# Nanobody edits at the surface of a SnoaL-like domain

The site on this SnoaL-like domain-containing protein mixes oily and charged side chains across helix, strand and loop. A binder has to cover the nonpolar surface while giving a partner to any polar group it cuts off from water. The binder here is a nanobody (VHH). All structures are modelled, and every effect on binding is a computed judgment of the predicted interface, not a measurement.

Target sequence: MNTQDVANQWKTMCEQGKNLECIEQLYAENIVSREMPGMPNEVTTGKQNVWNKSKAWEDSVESVHASEIGEPVVAGNFFTAKMGFDCTFKEGGRQKMEEVCVYEVKDGKITSEQYFYSMP

Starting nanobody: EVQLLESGGGEVQPGGSLRLSCAASGFTSGLDDASWYRQAPGKQREWVSVIEDDGSTKYAESVKGRFTISRDNAKNTLYLQMSSLRAEDTAVYYCAKPLNAYSPGAIHYWGQGTLVTVKP

Numbering is sequential along each chain and follows no antibody scheme. Each mutant is made from, and compared with, the working design, meaning the best one so far.

## D33G + P104A + G105A

The binder's Asp33, in CDR1, rests on the target's Pro40. In CDR3, Pro104 lies against target Lys53 and Trp57, while Gly105 only grazes target Glu35, Met97, Glu99 and Tyr117. Predicted binding is weaker, and the edits are dropped. No reliable pose emerges, so contacts cannot explain the loss, though exchanging glycines and prolines may alter loop shape.

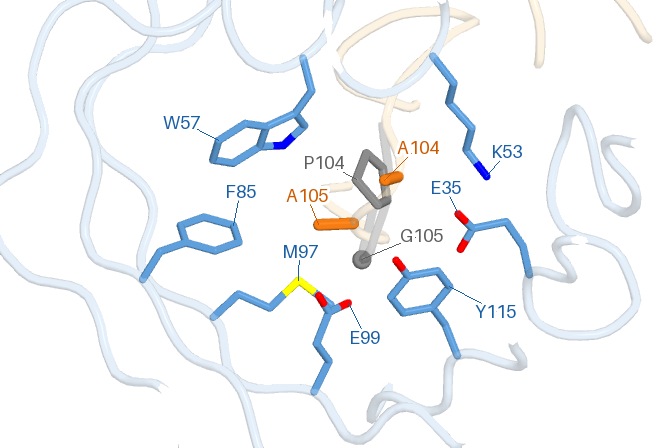
G105A and P104A near target Glu35, Lys53 and Trp57, with old side chains gray, new ones orange and target residues blue. Only one of the repeated predictions is pictured each time, with dashes for its possible hydrogen bonds; the text counts only contacts that most of the models share.

## Y102D

Tyr102 of CDR3 leans on the target's helical residues Lys53 and Ala56. With aspartate there, computed binding stays about level, and the tyrosine is retained. Asp102 touches only Lys53, which suggests that the ring and its contact with Ala56 add little in this pose.

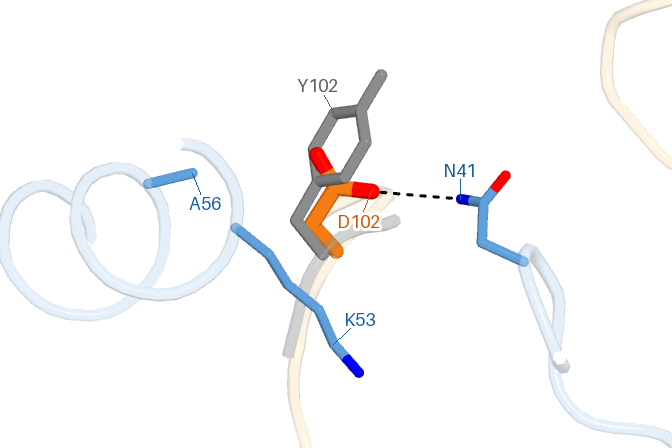
Y102D beside target Asn41, Lys53 and Ala56.

## D33T

This edit removes the charge of the binder's Asp33, which sits against target Pro40. The prediction is essentially unchanged, and the edit is not kept. Threonine meets the same proline, so that contact does not appear to need a carboxylate.

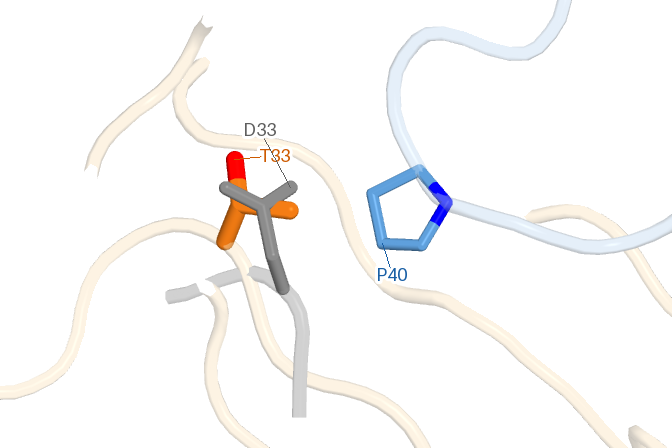
D33T next to target Pro40.

## D33Y + G105R + I107L

The binder's Asp33 touches target Pro40, Gly105 makes only glancing contact, and Ile107 of CDR3 covers target Phe85, Phe89 and Gln95. The mutant comes out about even, leaving the working design as it is.

Tyr33 and Leu107 keep their predecessors' partners. Arg105 reaches the target's Met97, Glu99, Tyr115 and Tyr117, with a salt bridge to Glu99 and a hydrogen bond to Tyr115. The cost of burying a charge, or the accompanying edits, may offset these additions.

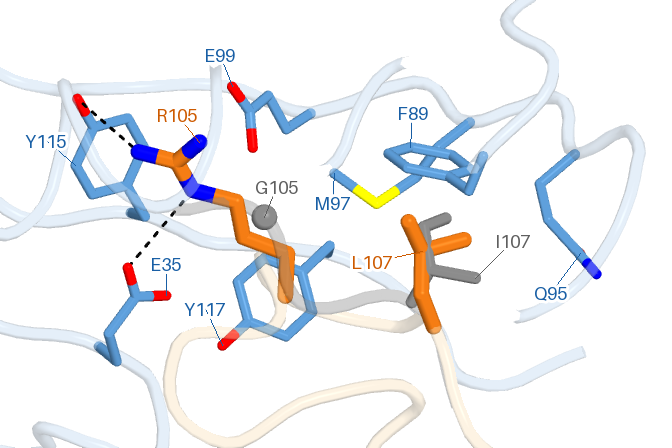
G105R and I107L among target Phe89, Met97, Glu99 and Tyr115.

## N100E + S103Y + I107R

In CDR3, Asn100 hydrogen-bonds to target Ser60, Ser103 brushes target Trp57, and Ile107 lies on the target's Phe85, Phe89 and Gln95. The result is a predicted loss, and nothing carries forward. The mutant cannot be placed with confidence. A charge beside the phenylalanines or crowding at the helix could be responsible.

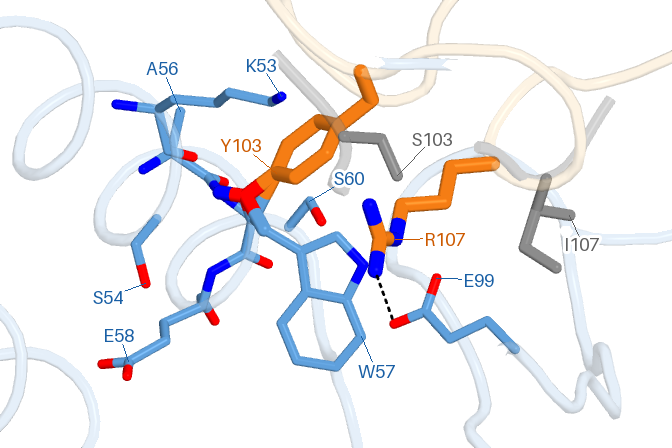
I107R and S103Y with target Lys53, Ala56, Trp57 and Ser60.

## S103V + G105R + A106P

These CDR3 residues hardly engage the target. Ser103 skims its Trp57, Gly105 its Glu35, Met97, Glu99 and Tyr117, and Ala106 its Met39, Met97 and Tyr117. Computed binding goes up sharply, and this mutant becomes the working design.

The pose shifts. Val103 settles on target Ala56 and Trp57, and Pro106 takes over the patch of Phe85, Phe89, Gln95 and Met97. Arg105 forms salt bridges with target Glu35 and Glu99 and lies along Met97, Tyr115 and Tyr117. It also hydrogen-bonds to Tyr115 and, through its backbone, to Trp57, although the target's positive Lys53 is close. The binder's Ile107 moves onto target Met39, and its Leu99 leaves Phe89.

Nonpolar cover and paired charges probably work together, with proline perhaps steadying the loop. G105R brings no net gain alongside D33Y and I107L, so its setting seems to matter.

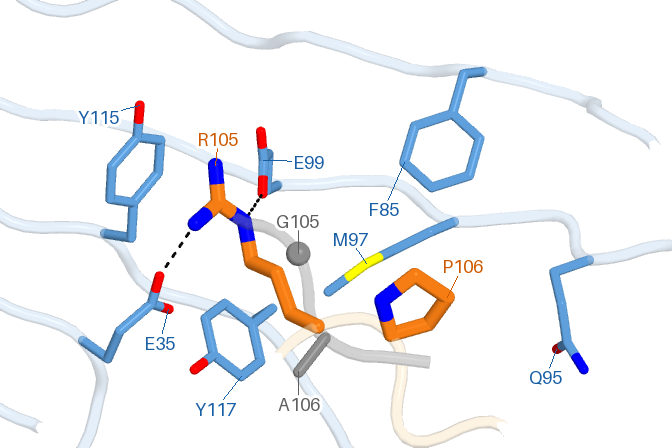
G105R and A106P near target Glu35, Phe85, Met97 and Glu99, with the old binder laid onto the new pose.

## K58F + A101S + R105K

Lys58 of CDR2 forms a salt bridge with target Glu42. In CDR3, the backbone of Ala101 bonds to target Asn41, and Arg105 pairs with target Glu35 and Glu99. The mutant falls far behind in the prediction and is discarded. It has no dependable pose, but phenylalanine cannot form a salt bridge, and lysine may not span two carboxylates as arginine's broad tip does.

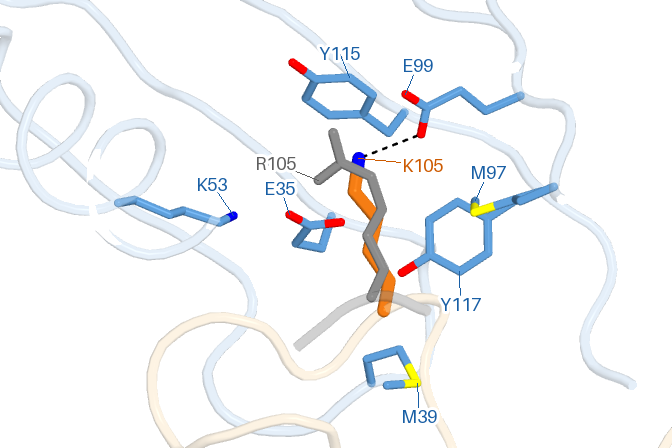
R105K among target Glu35, Lys53, Glu99 and Tyr115.

## I107L

The binder's Ile107 now contacts target Met39 and Met119. Swapping it for its isomer gives a large predicted loss, so isoleucine stays. There is no trustworthy pose, and the contacts do not explain why moving a branch point costs so much.

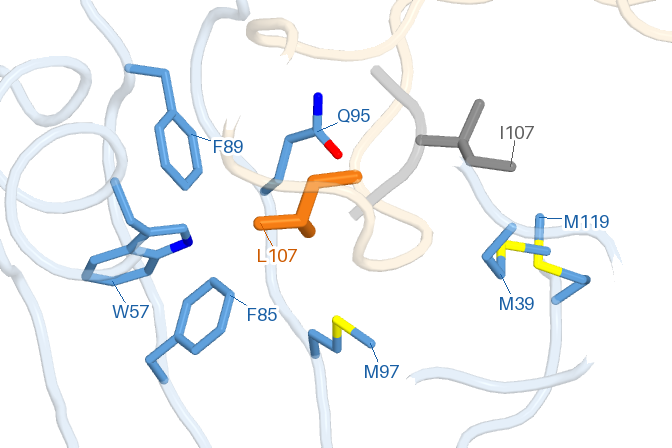
I107L with target Met39, Phe85, Phe89 and Met119.

## D33G + E52R + R105S

The binder's Asp33 rests on target Pro40, Glu52 of CDR2 lightly touches target Met39, Pro40 and Asn41, and Arg105 bridges target Glu35 and Glu99. Predicted binding is much weaker, and the edits are left behind. Losing the arginine's salt bridges is a plausible cause, but the placement is uncertain and the other edits may contribute.

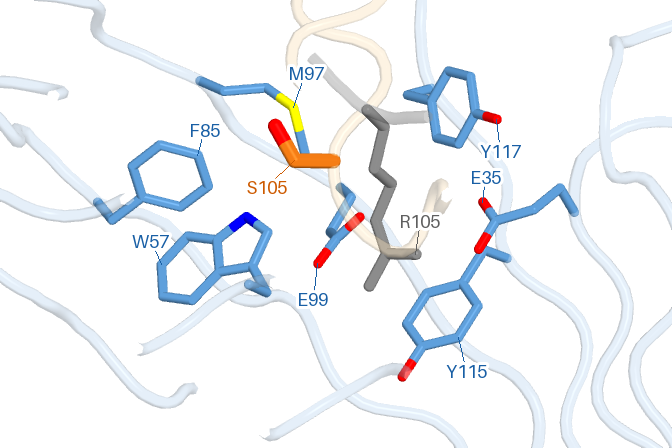
R105S near target Glu35, Met97, Glu99 and Tyr115.

## R105S

Here the binder's Arg105, partner to the target's Glu35, Met97, Glu99, Tyr115 and Tyr117, changes alone. Computed binding drops steeply, and arginine is retained. Ser105 keeps only the Met97 contact, the pose shifts, and the binder's Pro106 comes off target Phe85 and Phe89. New hydrogen bonds elsewhere do not compensate. The arginine apparently both pairs the acids and holds the neighbouring loop in position.

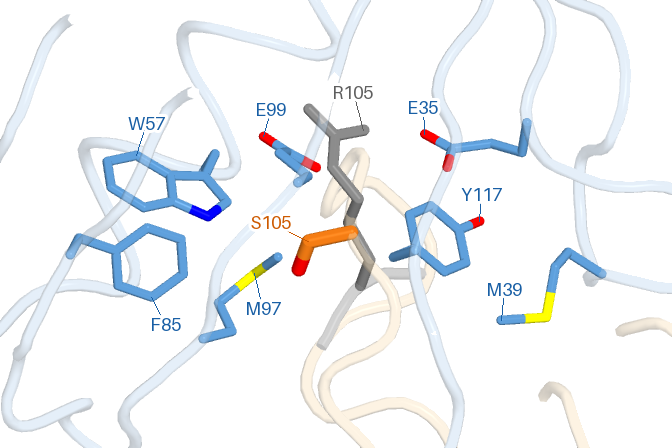
R105S with target Glu35, Phe85, Met97 and Glu99.

## D33Y + K58R + I107L

The binder's Asp33 meets target Pro40, Lys58 pairs with target Glu42, and Ile107 touches target Met39 and Met119. This combination yields a predicted gain and becomes the working design.

Tyr33 lies over target Met39 and Pro40 and hydrogen-bonds to the backbone of Gly38 and Met39. Arg58 preserves the salt bridge, Leu107 keeps Met39, and the backbone bond to target Asn41 passes from the binder's Ala101 to Tyr102. Tyrosine's ring and hydroxyl seem well suited to this target loop, although no mutant isolates that edit. Since I107L alone is strongly unfavorable, its effect evidently depends on the rest of the binder.

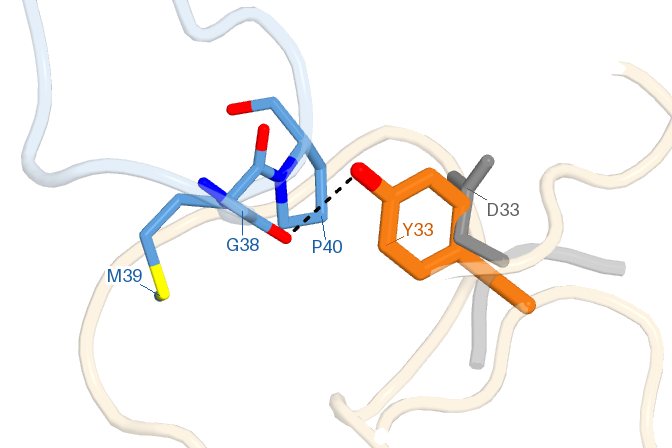
D33Y against target Gly38, Met39 and Pro40.

## A101Y

Ala101 in CDR3 makes only faint contact with target Pro40. With tyrosine, the design comes out far behind in the prediction, so alanine remains. Tyr101 presses on Pro40 and takes the Asn41 backbone bond from the binder's Tyr102. Although binder residues 106 and 107 gain aromatic contacts, Pro104 loses target Met39 and Arg105 loses its salt bridge to target Glu35. The ring may be accommodated at the expense of more valuable interactions.

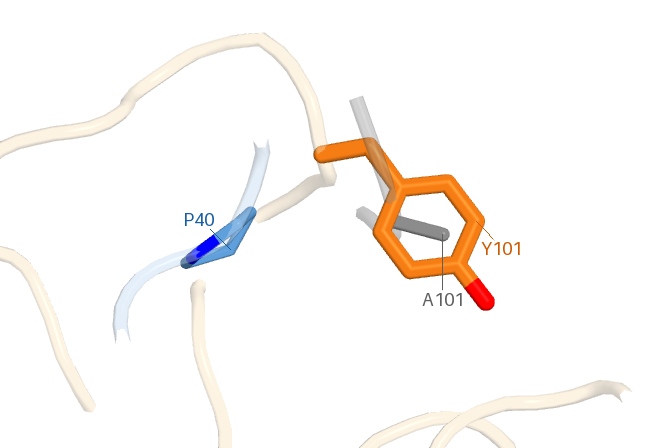
A101Y beside target Pro40.

## Y33V + R58K + Y102E

The binder's Tyr33 grips the target loop from Gly38 to Pro40, Arg58 pairs with target Glu42, and the backbone of Tyr102 bonds to target Asn41. Computed binding goes down, and the working design stands. Val33 touches only Pro40, Lys58 keeps the salt bridge, and Glu102 gives up Asn41 and just reaches target Ala56. The missing hydrogen bonds may explain the loss, though others form nearby.

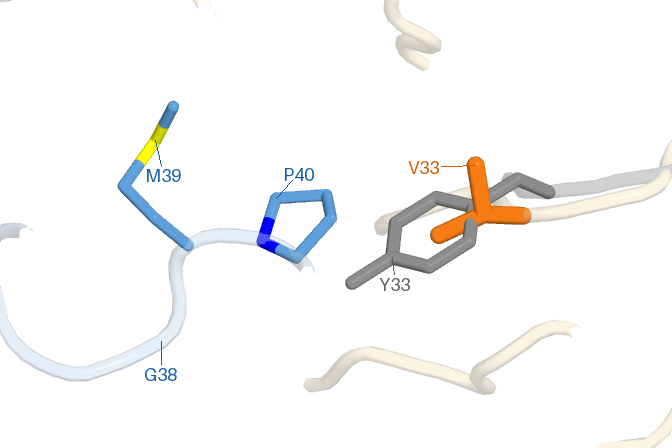
Y33V at target Gly38, Met39 and Pro40.

## R58K + R105G + H108I

The binder's Arg58 pairs with target Glu42, and Arg105 with target Glu35 and Glu99. His108 in CDR3 hydrogen-bonds to target Gln95 and the backbone of Gly92. A large predicted loss follows, and none of the edits is kept. Lys58 and Gly105 scarcely reach the target, while Ile108 contacts its Met39. Removing Arg105 is probably a major cause, given the result for R105S.

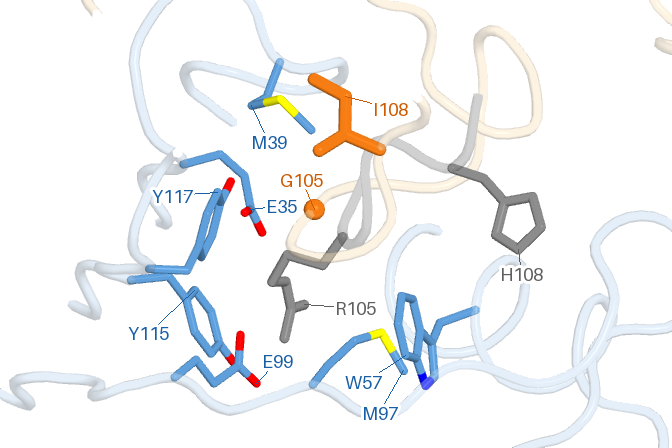
R105G and H108I with target Glu35, Met39, Glu99 and Tyr117.

## L99M

Leu99 of CDR3 is back against target Phe89 in the working design. Methionine makes little difference to predicted binding and is not adopted. It touches target Ser60 and Glu91 as well as Phe89, and the binder's Tyr109 gains a hydrogen bond to the target's Gly92 backbone. Ordering a more flexible side chain may cancel the benefit.

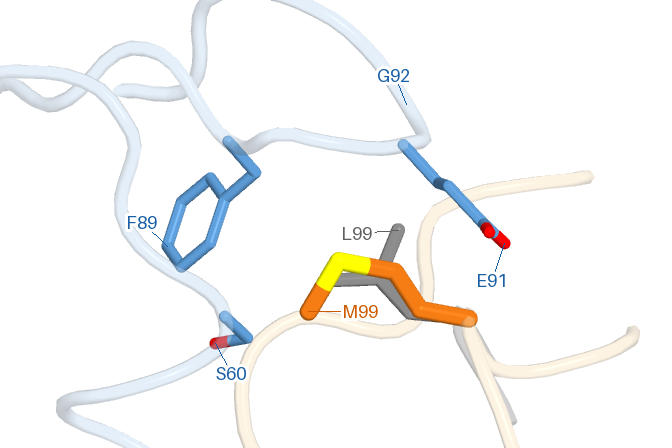
L99M among target Ser60, Phe89, Glu91 and Gly92.

## H108I

The binder's His108 both lies against and hydrogen-bonds to target Gly92 and Gln95. Replacing it alone weakens predicted binding, so histidine stays. Ile108 finds no lasting contact, likely because its aliphatic side chain cannot bond to this polar edge.

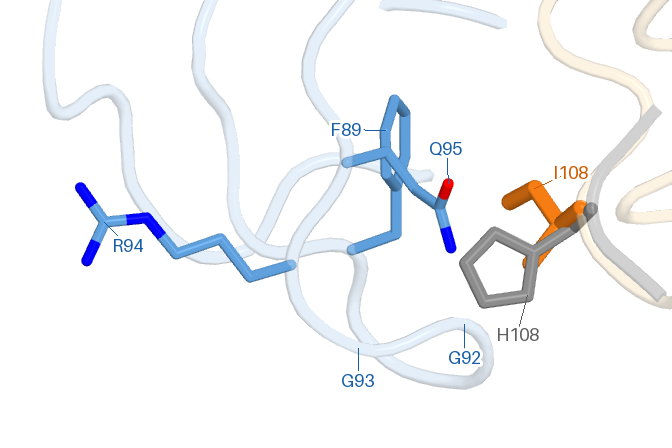
H108I near target Phe89, Gly92 and Gln95.

## L107M

Leu107 of CDR3 rests on target Met39. The mutant comes out ahead in the prediction and becomes the working design. Met107 has the same partner, while the binder's Arg105 loses its packing against target Glu99 but keeps the salt bridge. These contacts do not explain the gain, though an unbranched chain may fit more easily.

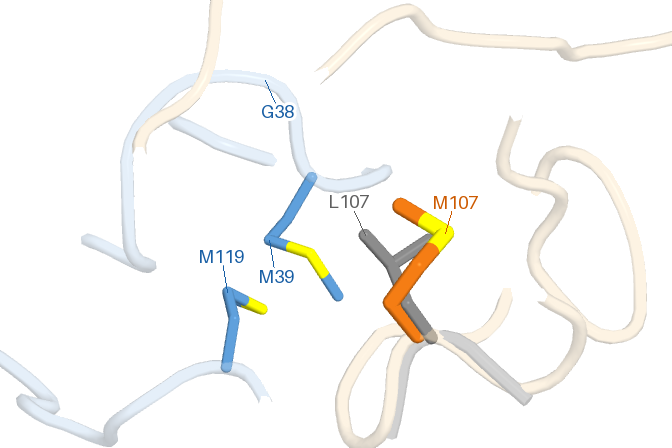
L107M with target Gly38, Met39 and Met119.

## P98G + L99Q + H108D

In CDR3, Pro98 sits on target Pro40, Leu99 on target Phe89 and Glu91, and His108 on target Phe89, Gly92 and Gln95. Predicted binding is far weaker, and the edits are rejected. No credible pose is available to show why. A looser loop, less nonpolar cover for Phe89 and a new acid near Glu91 are all possibilities.

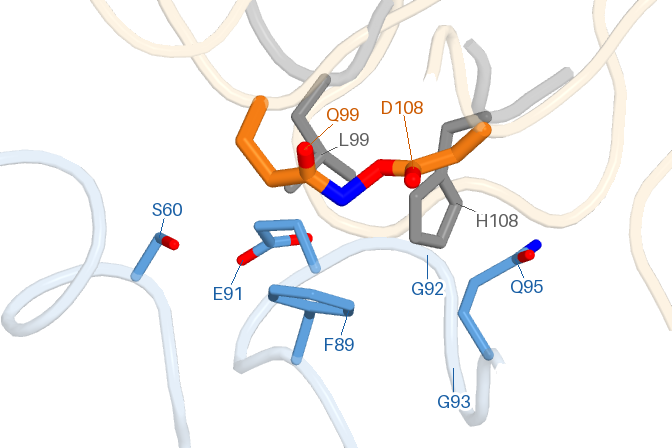
L99Q and H108D near target Phe89, Glu91, Gly92 and Gln95.

## D33Y + K58R + S103V + G105R + A106P + I107M

The best design overall carries these six edits. Its predicted binding is far stronger than that of the starting nanobody, and its interface is modelled with confidence.

Final sequence: EVQLLESGGGEVQPGGSLRLSCAASGFTSGLDYASWYRQAPGKQREWVSVIEDDGSTRYAESVKGRFTISRDNAKNTLYLQMSSLRAEDTAVYYCAKPLNAYVPRPMHYWGQGTLVTVKP

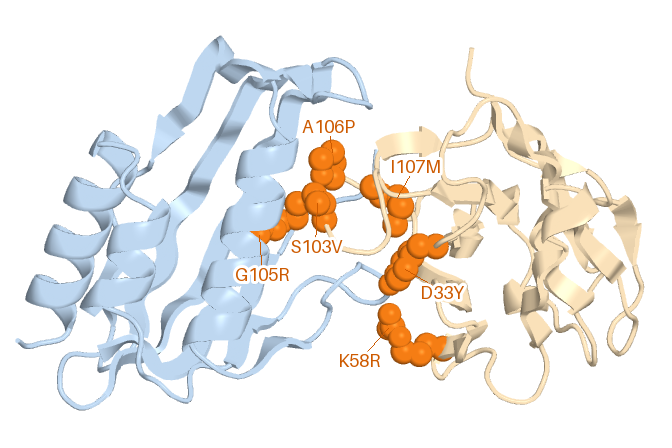
The final complex, with the target pale blue, the binder pale orange and the side chains that differ from the start as orange spheres.

## What this target wants from a binder

The predictions favor a CDR3 built around arginine at 105, paired with the target's Glu35 and Glu99. Compact nonpolar residues flank it: Val103 on the target's helix, Pro104 beside it, and Pro106 over target Phe85 and Phe89. Val103 and Pro106 arrive together with the arginine, so their separate shares are unknown. Methionine is preferred to leucine at 107, histidine to isoleucine at 108, and either leucine or methionine serves at 99.

Along the target loop from Gly38 to Glu42, the favored combination is a tyrosine at binder position 33 that bonds to the backbone and a positive side chain at 58. The binder's framework residues Tyr37, Arg45 and Trp110 cover the target's Met119, while Trp47 covers its Pro37 and Gly38.

The predictions argue against shortening Arg105, putting a large ring at 101, or stripping the polar groups from 108. They also give reason to distrust added contacts and conservative swaps until each is checked in the design that will carry it.